# Editing an antibody Fv against chromosome 15 open reading frame 40

Target, chromosome 15 open reading frame 40 (residues named without a prefix): MPKKAGAASKGKNQSKEPERVPLPLGPVAVDAKGCVTIAIHAKPGSKQSAVTDLTSEAVNIAIAAPPTEGEANTELCRYLSKVLELRKSDVVLDKGGKSREKVVKLLASTTPEEILEKLKKEAEKE

Starting Fv (heavy chain H: and light chain L:, each numbered sequentially): VH: QVQLVQSGAEVKKPGASVKVSCKASGYTFTDFGLNWMRQAPGQGLEWMGWIITDVGKGTYADKFQGRVTFTLDTSISTAYMELSRLRSDDTAVYYCARFAPGGYLAFLYWGQGTLVTVSS VL: DVVMTQSPLSLPVTLGQPASISCRSSQSLLLSNGNTYLHWYLQKPGQSPQLLIYLVSNRASGVPDRFSGSGSGTDFTLKISRVEAEDVGVYYCMQAFKLPLTFGQGTKLEIK

Backbone model:
């Protein structure tokens, strides 16, 4: 009974995880699974898909698709896969399928800083 | 109460493989990523990689690419690390560890460690 | 790879006195969102590591307030204001800014 594994580091049910992130992570963060997430404010119905701005709370993205749930979501993930140089299968909508406030999750080995850099460069092209 | 319980110590010969298990309890297994570290005797900690537990996708440090594989059995909340073509310098204590919530990539819960000894 | 360098590697301390451990990274750990991905762990004799400090200066739950972290960019410090016997062990800094995740060499704190 090699028992004390988690217990040794944990003696530990007293040592709880922090209930909150102590600082805002901004629009590009990491979830508990270790995946990078992107908070997005979506603007469907645009002529061209584009990163239009990065705010402290979200990445504003114009979407070249009708505002219907399926079409806008599909174009958002396709566009981001190109901007971020990831496979389409690694860019998934995590939250906000029916909302302009969306969260995309990346299933790839990357960091928030790498993703922020690419998004900022893309926003500068506008 | 979160626990990570690892399999027992192993003694192996050079060229063999070892598979270490890490059984999780006290939380929803697929909500958090698991990481593997090792620590050679008298030495520091070395990250080997992590696995995304809901999709089963492993990421490996370059030094271990091609020799290490991470797998899961989600039905029993267990992760596995298999290291092949063992060498004497693979002798180490191997740890699994879970990320803390909040996205800052800190290891809040650790397994007890598994000593793997590789000797002729 | 981001190289993490700790000093000193061995730290004998008298009970009740302060202790200070330095950690330096080979590149900035500051993300453009203002967070700095530097964590500290303690590995007590015969135990697994335990999280002490995350994001430079935040104590993990249950960690006594005699532990504090500070620093920015590439230079970081862990301080213990009054060392107690239970503080004996090896202290590691770790960066979580880039893959692979990397640790310092460790600083062994012991009571002299």
């Amino acid at each position: 009974m090699p028992k004390k594994a988690g217990a040794a580091s944990k003696g530990k049910n007293q040592s709880k995880e922090p209930e909150r992130v102590p600082l805002p992570l901004g629009p590009v963060a990491v979830d508990a699974k270790g995946c990078v997430t992107i908070a997005i404010h979506a603007k469907p119905g645009s002529k061209q898909s584009a990163v239009t701005d990065l705010t402290s709370e979200a990445v504003n993205i114009a979407i070249a698709a009708p505002p219907t749930e399926g079409e806008a979501n599909t174009e958002l993930c396709r566009y981001l896969s190109k901007v971020l140089e990831l496979r389409k299968s690694d860019v998934v909508l995590d939250k906000g399928g029916k909302s302009r406030e969306k969260v995309v999750k990346l299933l790839a080995s990357t960091t928030p800083e790498e993703i922020l850099e690419k998004l900022k460069k893309e926003a500068e092209k506008e | 109460q979160v626990q990570l319980v690892q399999s027992g110590a192993e003694v192996k010969k050079p060229g063999a493989s070892v598979k270490v298990s890490c059984k999780a309890s006290g939380y929803t297994f697929t909500d958090f990523g698991l990481n593997w570290m090792r620590q050679a005797p008298g030495q520091g900690l070395e990250w080997m990689g992590w696995i995304i537990t809901d999709v089963g996708k492993g990421t490996y440090a370059d030094k271990f690419q091609g020799r290490v594989t991470f797998t899961l059995d989600t039905s029993i909340s267990t992760a596995y690390m298999e290291l092949s073509r063992l060498r004497s310098d693979d002798t180490a204590v191997y740890y699994c560890a879970r990320f803390a919530p909040g996205g800052y990539l800190a290891f809040l819960y650790w397994g007890q460690g598994t000593l793997v000894t590789v000797s002729s | 790879d981001v190289v993490m360098t700790q000093s000193p590697l061995s730290l004998p301390v008298t009970l009740g006195q302060p202790a200070s451990i330095s950690c330096r990274s080979s590149q900035s750990l500051l993300l453009s969102n203002g967070n700095t991905y530097l964590h500290w762990y303690l590995q007590k004799p015969g135990q697994s590591p335990q999280l002490l400090i995350y994001l430079v200066s935040n104590r993990a739950s249950g960690v006594p307030d005699r532990f504090s972290g500070s620093g920015s960019g590439t230079d970081f410090t862990l301080k213990i204001s009054r060392v107690e016997a239970e503080d004996v062990g090896v202290y590691y800094c770790m960066q979580a800014f880039k893959l692979p995740l990397t640790f310092g060499q460790g600083t062994k704190l012991e009571i002299k």

All structures and outcomes here are model predictions, untested by experiment.

## Step 1: H:K57I + H:F99A

H:Lys57 formed a salt bridge with target Asp90, and H:Phe99 rested against Gly34. With isoleucine and alanine in their places, the Fv was predicted to bind worse, so the starting sequence remained the working design. The variant could not be placed reliably on the target. Losing the charge pair, the aromatic ring or both may have been responsible.

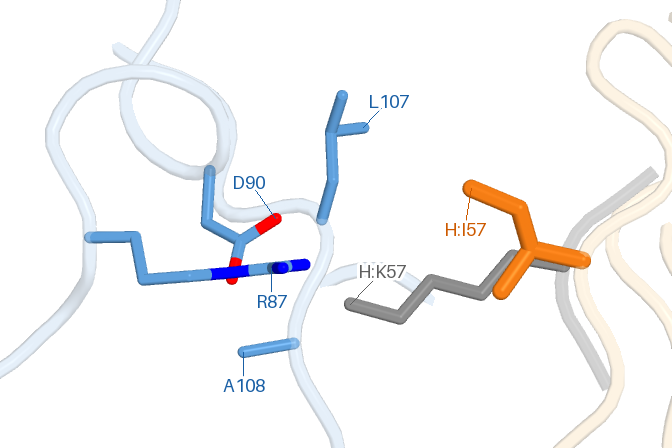
H:K57I, laid onto the earlier pose near Arg87, Asp90 and Leu107, with the old side chain gray, the new one orange and target residues blue. Throughout, dashed lines are the polar contacts of just the one model drawn; the text counts only contacts that most of the models share.

## Step 2: H:L108Y

H:Leu108, which lay against Glu17 from CDR-H3, became tyrosine. Predicted binding was essentially unchanged, and the edit was set aside. The ring touched neighboring Pro18 instead, while L:Asn35 lost contact with Leu23. The tyrosine seemingly just traded one contact on this target loop for another.

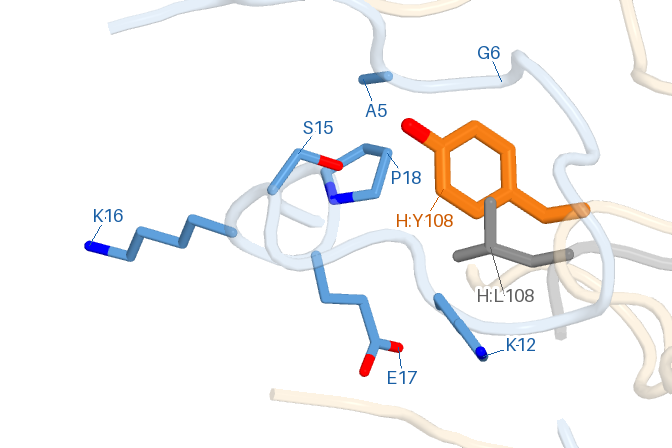
H:L108Y with target residues including Ser15, Lys16, Glu17 and Pro18.

## Step 3: H:L105R

Also in CDR-H3, arginine replaced H:Leu105, which contacted Val30 on a target strand. The edit was computed to be favorable and entered the working design. Arginine kept the Val30 contact and added a hydrogen bond to the Gly34 backbone; the pose shifted, bringing H:Trp50 against Gly34. Its long aliphatic stem probably did leucine's job while its polar tip reached backbone that leucine could not bond with.

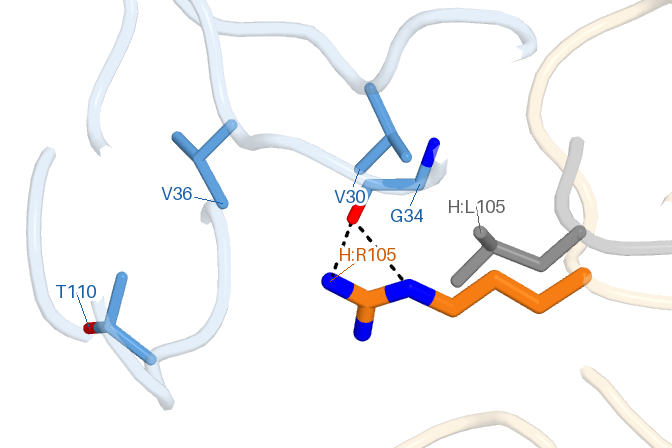
H:L105R among Val30, Gly34, Val36 and Thr110.

## Step 4: H:F32M + H:I52L

Methionine replaced H:Phe32, which sat against Ala32, and leucine replaced H:Ile52, which touched Cys35 and Leu107. The variant was predicted to bind far worse and was discarded. Leucine kept the same partners, but methionine only grazed Ala32 and Lys33. In the shifted pose, H:Gly33 and H:Lys57 lost their hydrogen bonds to the backbones of Ala32 and Leu107. The phenyl ring may have held CDR-H1 in register, although either edit could have caused the shift.

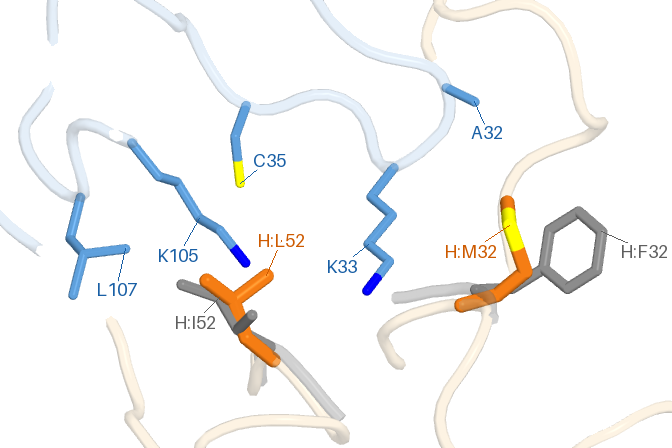
H:F32M + H:I52L near Ala32, Lys33, Cys35 and Leu107, with the old binder laid onto the new pose.

## Step 5: H:F99Q + L:N33Y

H:Phe99, by now against Lys33 and Gly34, became glutamine, and L:Asn33, which only brushed Pro24, became tyrosine. This pair was predicted to bind better, and both edits were carried forward. The glutamine touched Ala32, while the tyrosine reached from CDR-L1 to Pro27, Leu54, Thr55, Ser56 and the helix residues Leu116 and Lys120. As the pose moved, H:Tyr104 paired its backbone with Val30, which L:Tyr37 also came to touch. Covering this broad patch was a plausible benefit, but the step could not separate the edits.

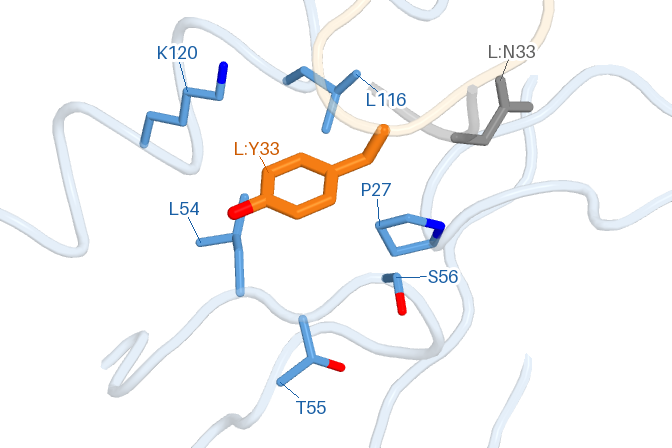
L:N33Y among Pro27, Leu54, Thr55, Ser56, Leu116 and Lys120, with the old binder laid onto the new pose.

## Step 6: H:D31Y

Tyrosine took the place of H:Asp31, a CDR-H1 residue in glancing contact with Ala32 and Lys33. The edit was computed to be neutral and was not kept. The pose shifted and H:Pro101 met Glu19, but the ring engaged the target no more than aspartate had. Apparently this position offered it little to cover.

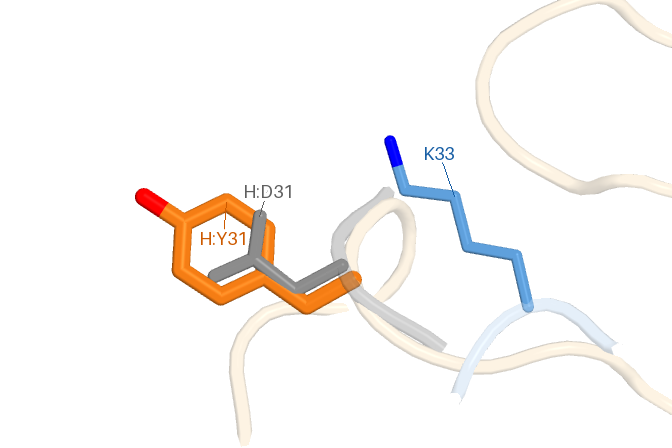
H:D31Y beside target Lys33.

## Step 7: L:Y33N

L:Tyr33, seated in the patch around Pro27, Leu54 and Leu116, was returned to asparagine. The reversion was predicted to bind worse, so tyrosine stayed. Asparagine hydrogen-bonded to the Leu25 backbone but left the patch, and the altered pose lost the contacts of H:Tyr104 and L:Tyr37 with Val30. Because H:Gln99 remained, this isolated a contribution from the tyrosine, which probably both buried surface and steadied the pose.

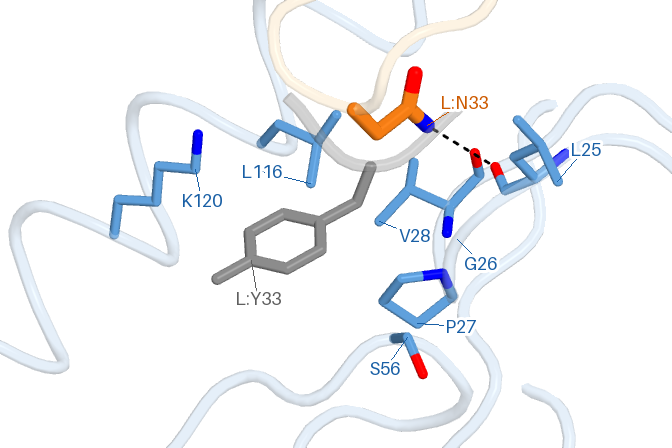
L:Y33N with Leu25, Pro27, Ser56, Leu116 and Lys120.

## Step 8: L:N35E

L:Asn35 in CDR-L1, hydrogen-bonded to the Pro24 backbone, was changed to glutamate. The result was predicted to bind better and became the working design. Glutamate gave up that bond and only skimmed Pro24 and Leu25, so its own contacts did not explain the gain. The benefit may have been indirect: L:Tyr37 gained a hydrogen bond to the Val30 backbone, and L:Leu31 regained contact with Pro112. L:Ser32 also switched from hydrogen bonding with Lys120 to resting against it.

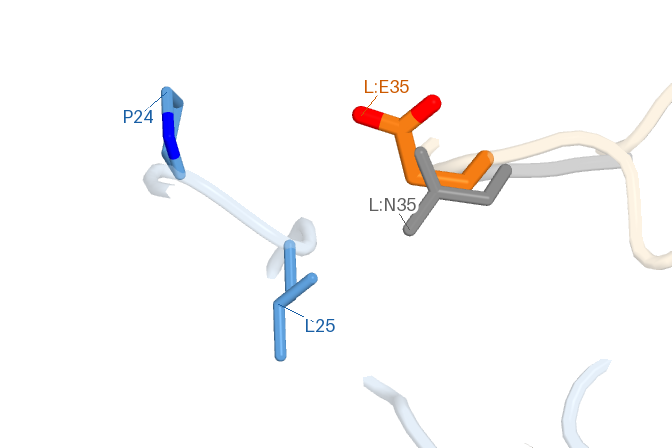
L:N35E next to Pro24 and Leu25.

## Step 9: H:Q99F + L:K98W

H:Gln99 touched Ala32 and bonded to the Asp31 backbone, while L:Lys98 in CDR-L3 scarcely reached Thr111 and Glu113. Replacing them with phenylalanine and tryptophan was computed to be strongly unfavorable, and neither edit was kept. Phenylalanine returned to Lys33 and Gly34, and tryptophan lay against Glu113. The hydrogen bonds from H:Tyr104 to Val30 and from H:Arg105 to Thr110 disappeared. Losing these holds on the target backbone may have mattered, but neither edit could be singled out.

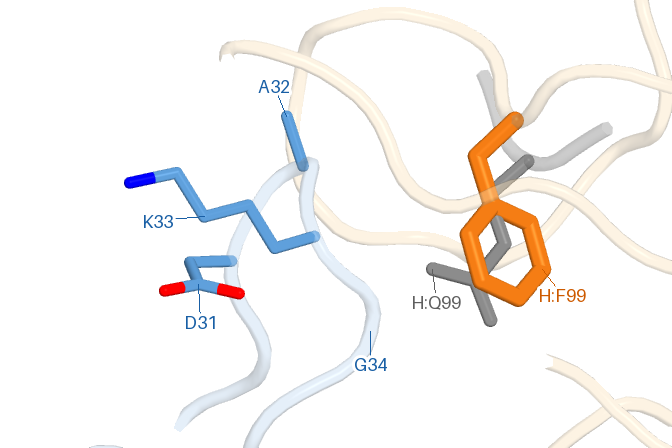
H:Q99F beside Asp31, Ala32, Lys33 and Gly34.

## Step 10: L:Y37W + L:F97N

L:Tyr37 contacted Val30 and Pro112 and bonded to the Val30 backbone; L:Phe97 leaned on Glu113. With tryptophan and asparagine there, the Fv was predicted to bind much worse, and the working design stood. Tryptophan touched Leu25, Val30 and Pro112 without the hydrogen bond, while asparagine merely grazed Thr111. The pose moved, and H:Tyr104 lost its Leu25 contact and its pairing with Val30. Added bulk at one site and lost packing at the other were both plausible causes.

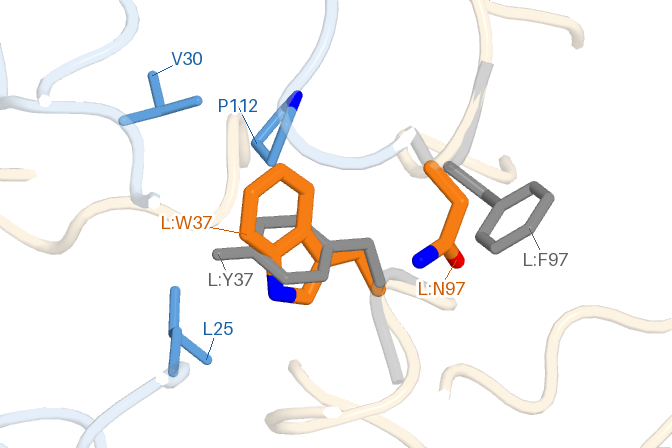
L:Y37W + L:F97N with Leu25, Val30 and Pro112, the old binder laid onto the new pose.

## Step 11: L:A60Y

L:Ala60 in CDR-L2, which had no consistent target partner, became tyrosine. The variant was predicted to bind about as well and was not adopted. Both the new ring and H:Pro101 touched Glu19. Contact with a charged loop residue probably buried too little nonpolar surface to matter.

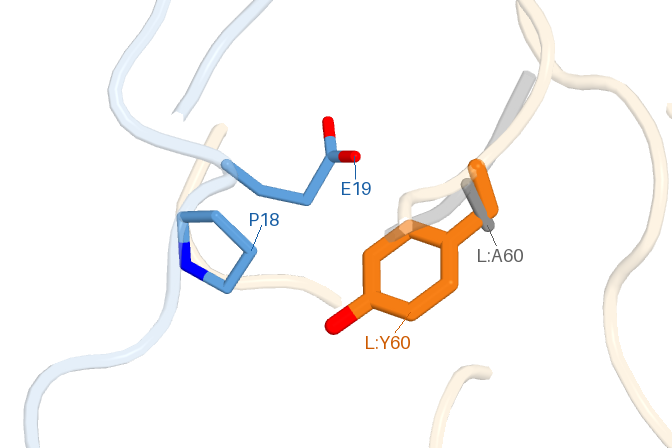
L:A60Y near Pro18 and Glu19.

## Step 12: L:Y37N

Asparagine replaced L:Tyr37, which spanned Val30 and Pro112 and bonded to the Val30 backbone. This was computed to be unfavorable, and tyrosine was retained. Asparagine made no lasting target contact, while H:Gln99 left Ala32 and H:Tyr104 left Leu25. It was presumably too short to bridge the gap, and a new backbone bond between H:Gly103 and Val30 did not compensate.

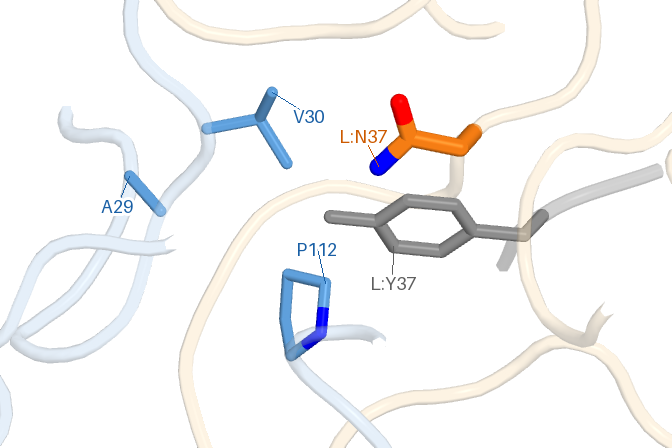
L:Y37N with Ala29, Val30 and Pro112.

## Step 13: L:Y37W

The same tyrosine, with its hold on Val30 and Pro112, was next changed to tryptophan alone. Predicted to bind far worse, this variant was dropped. The indole still touched both residues, but the hydrogen bond to Val30 vanished, as did that of H:Tyr104. A large loss therefore did not require L:F97N. Together with step 12, this suggested that the site needed tyrosine's particular reach and hydroxyl group.

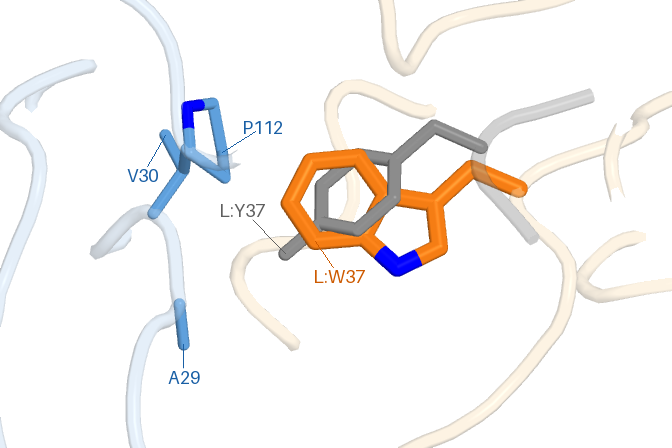
L:Y37W with Ala29, Val30 and Pro112.

## Step 14: L:K98W

L:Lys98, only lightly in contact with Thr111 and Glu113, became tryptophan with no other edit. The change was computed to be highly unfavorable and was rejected. Tryptophan lay against Glu113, and the small changes elsewhere did not explain so large a loss. Lysine may have offered longer-range attraction to that glutamate, or the indole may have hindered its hydration. Since this edit sufficed for a large loss, step 9 said little about H:Q99F.

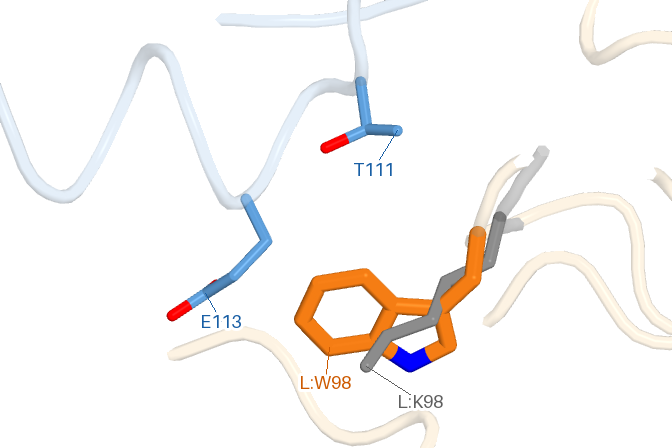
L:K98W beside Thr111 and Glu113.

## Step 15: H:G58P

Proline replaced H:Gly58, a CDR-H2 residue with no regular target contact. Computed binding hardly moved, so glycine stayed. Proline likewise found no partner, though neighboring H:Lys57 came to rest against Leu107. The loop seemed to tolerate a stiffer backbone without profiting from it.

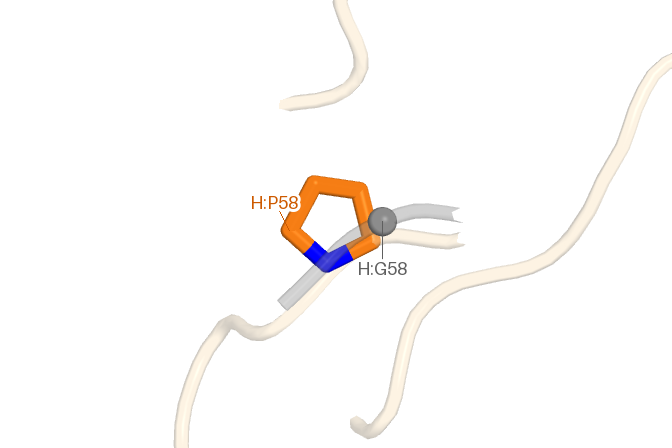
H:G58P, with no target residue close enough to be drawn.

## Step 16: L:A60H

L:Ala60, still without a stable partner, was changed to histidine. The prediction was neutral, leaving the working design as it was. Histidine made no persistent contact, although H:Pro101 again met Glu19. As with tyrosine, the position appeared too peripheral to matter.

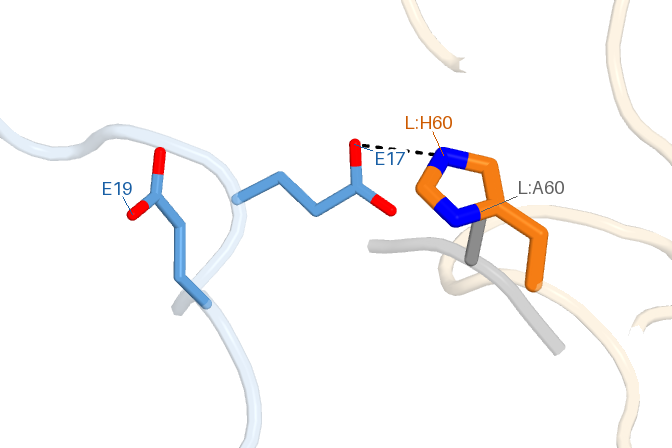
L:A60H near Glu17 and Glu19.

## Step 17: L:Y37W + L:K98W

Tryptophan replaced both L:Tyr37, against Val30 and Pro112, and L:Lys98, on the fringe of Thr111 and Glu113. The combination was predicted to bind far worse and was not kept. L:Trp37 touched only Val30, and L:Trp98 lay against Thr111 and Glu113. The hydrogen bonds from L:Tyr37 and H:Tyr104 to Val30 were gone, as was that from H:Arg105 to Thr110. The added bulk apparently could not repay those losses, and neither edit rescued the other.

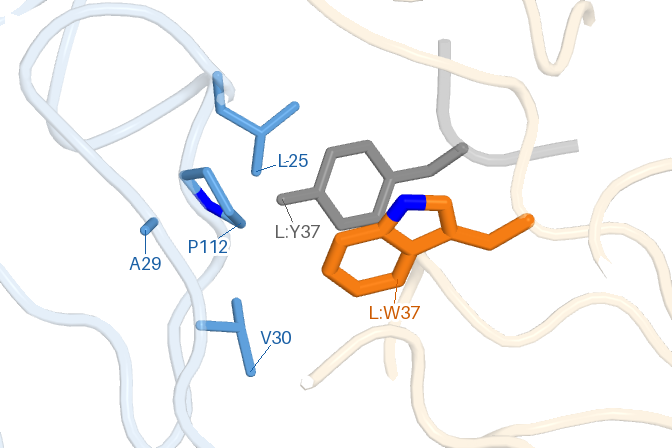
L:Y37W among Leu25, Ala29, Val30 and Pro112.

## The final design

The best design carried H:F99Q + H:L105R + L:N33Y + L:N35E. It was predicted to bind far better than the starting Fv, with a confidently modelled interface.

Final sequence: VH: QVQLVQSGAEVKKPGASVKVSCKASGYTFTDFGLNWMRQAPGQGLEWMGWIITDVGKGTYADKFQGRVTFTLDTSISTAYMELSRLRSDDTAVYYCARQAPGGYRAFLYWGQGTLVTVSS VL: DVVMTQSPLSLPVTLGQPASISCRSSQSLLLSYGETYLHWYLQKPGQSPQLLIYLVSNRASGVPDRFSGSGSGTDFTLKISRVEAEDVGVYYCMQAFKLPLTFGQGTKLEIK

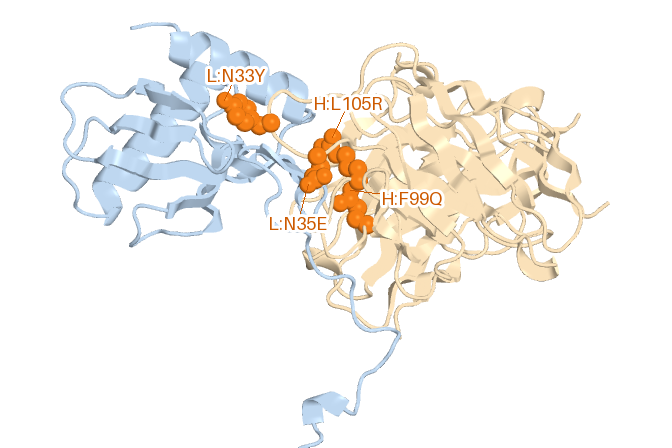
The whole final complex, with the target pale blue, the binder pale orange and side chains that differ from the start as orange spheres.

## What this target wants

The predictions favored a binder that hydrogen-bonded to the target backbone from Val30 to Gly34 while covering nearby nonpolar surface. H:Arg105 did both with a long side chain and polar tip, as did L:Tyr37 with its ring and hydroxyl. The backbones of H:Gly33 and H:Tyr104 added to this network. So did H:Gln99, though its own contribution was never isolated.

They also favored the aromatic L:Tyr33 over the patch around Pro27, Leu54 and Leu116. Glutamate was preferred to asparagine at L:35, and lysine to tryptophan at L:98, for reasons the contacts left unclear. H:Asp54 paired with Lys33 and Lys105 but was never varied. H:Lys57 supplied a positive charge opposite Asp90, and H:Phe32, H:Ile52 and L:Phe97 supplied hydrophobic packing; these were edited only in unfavorable pairs, so keeping them was the cautious reading.

Tyrosine at H:31, H:108 or L:60 brought no predicted gain, nor did histidine at L:60 or proline at H:58. The predictions argued against asparagine at L:33 or L:37, and most strongly against tryptophan at L:37 or L:98 and the pair H:F32M + H:I52L.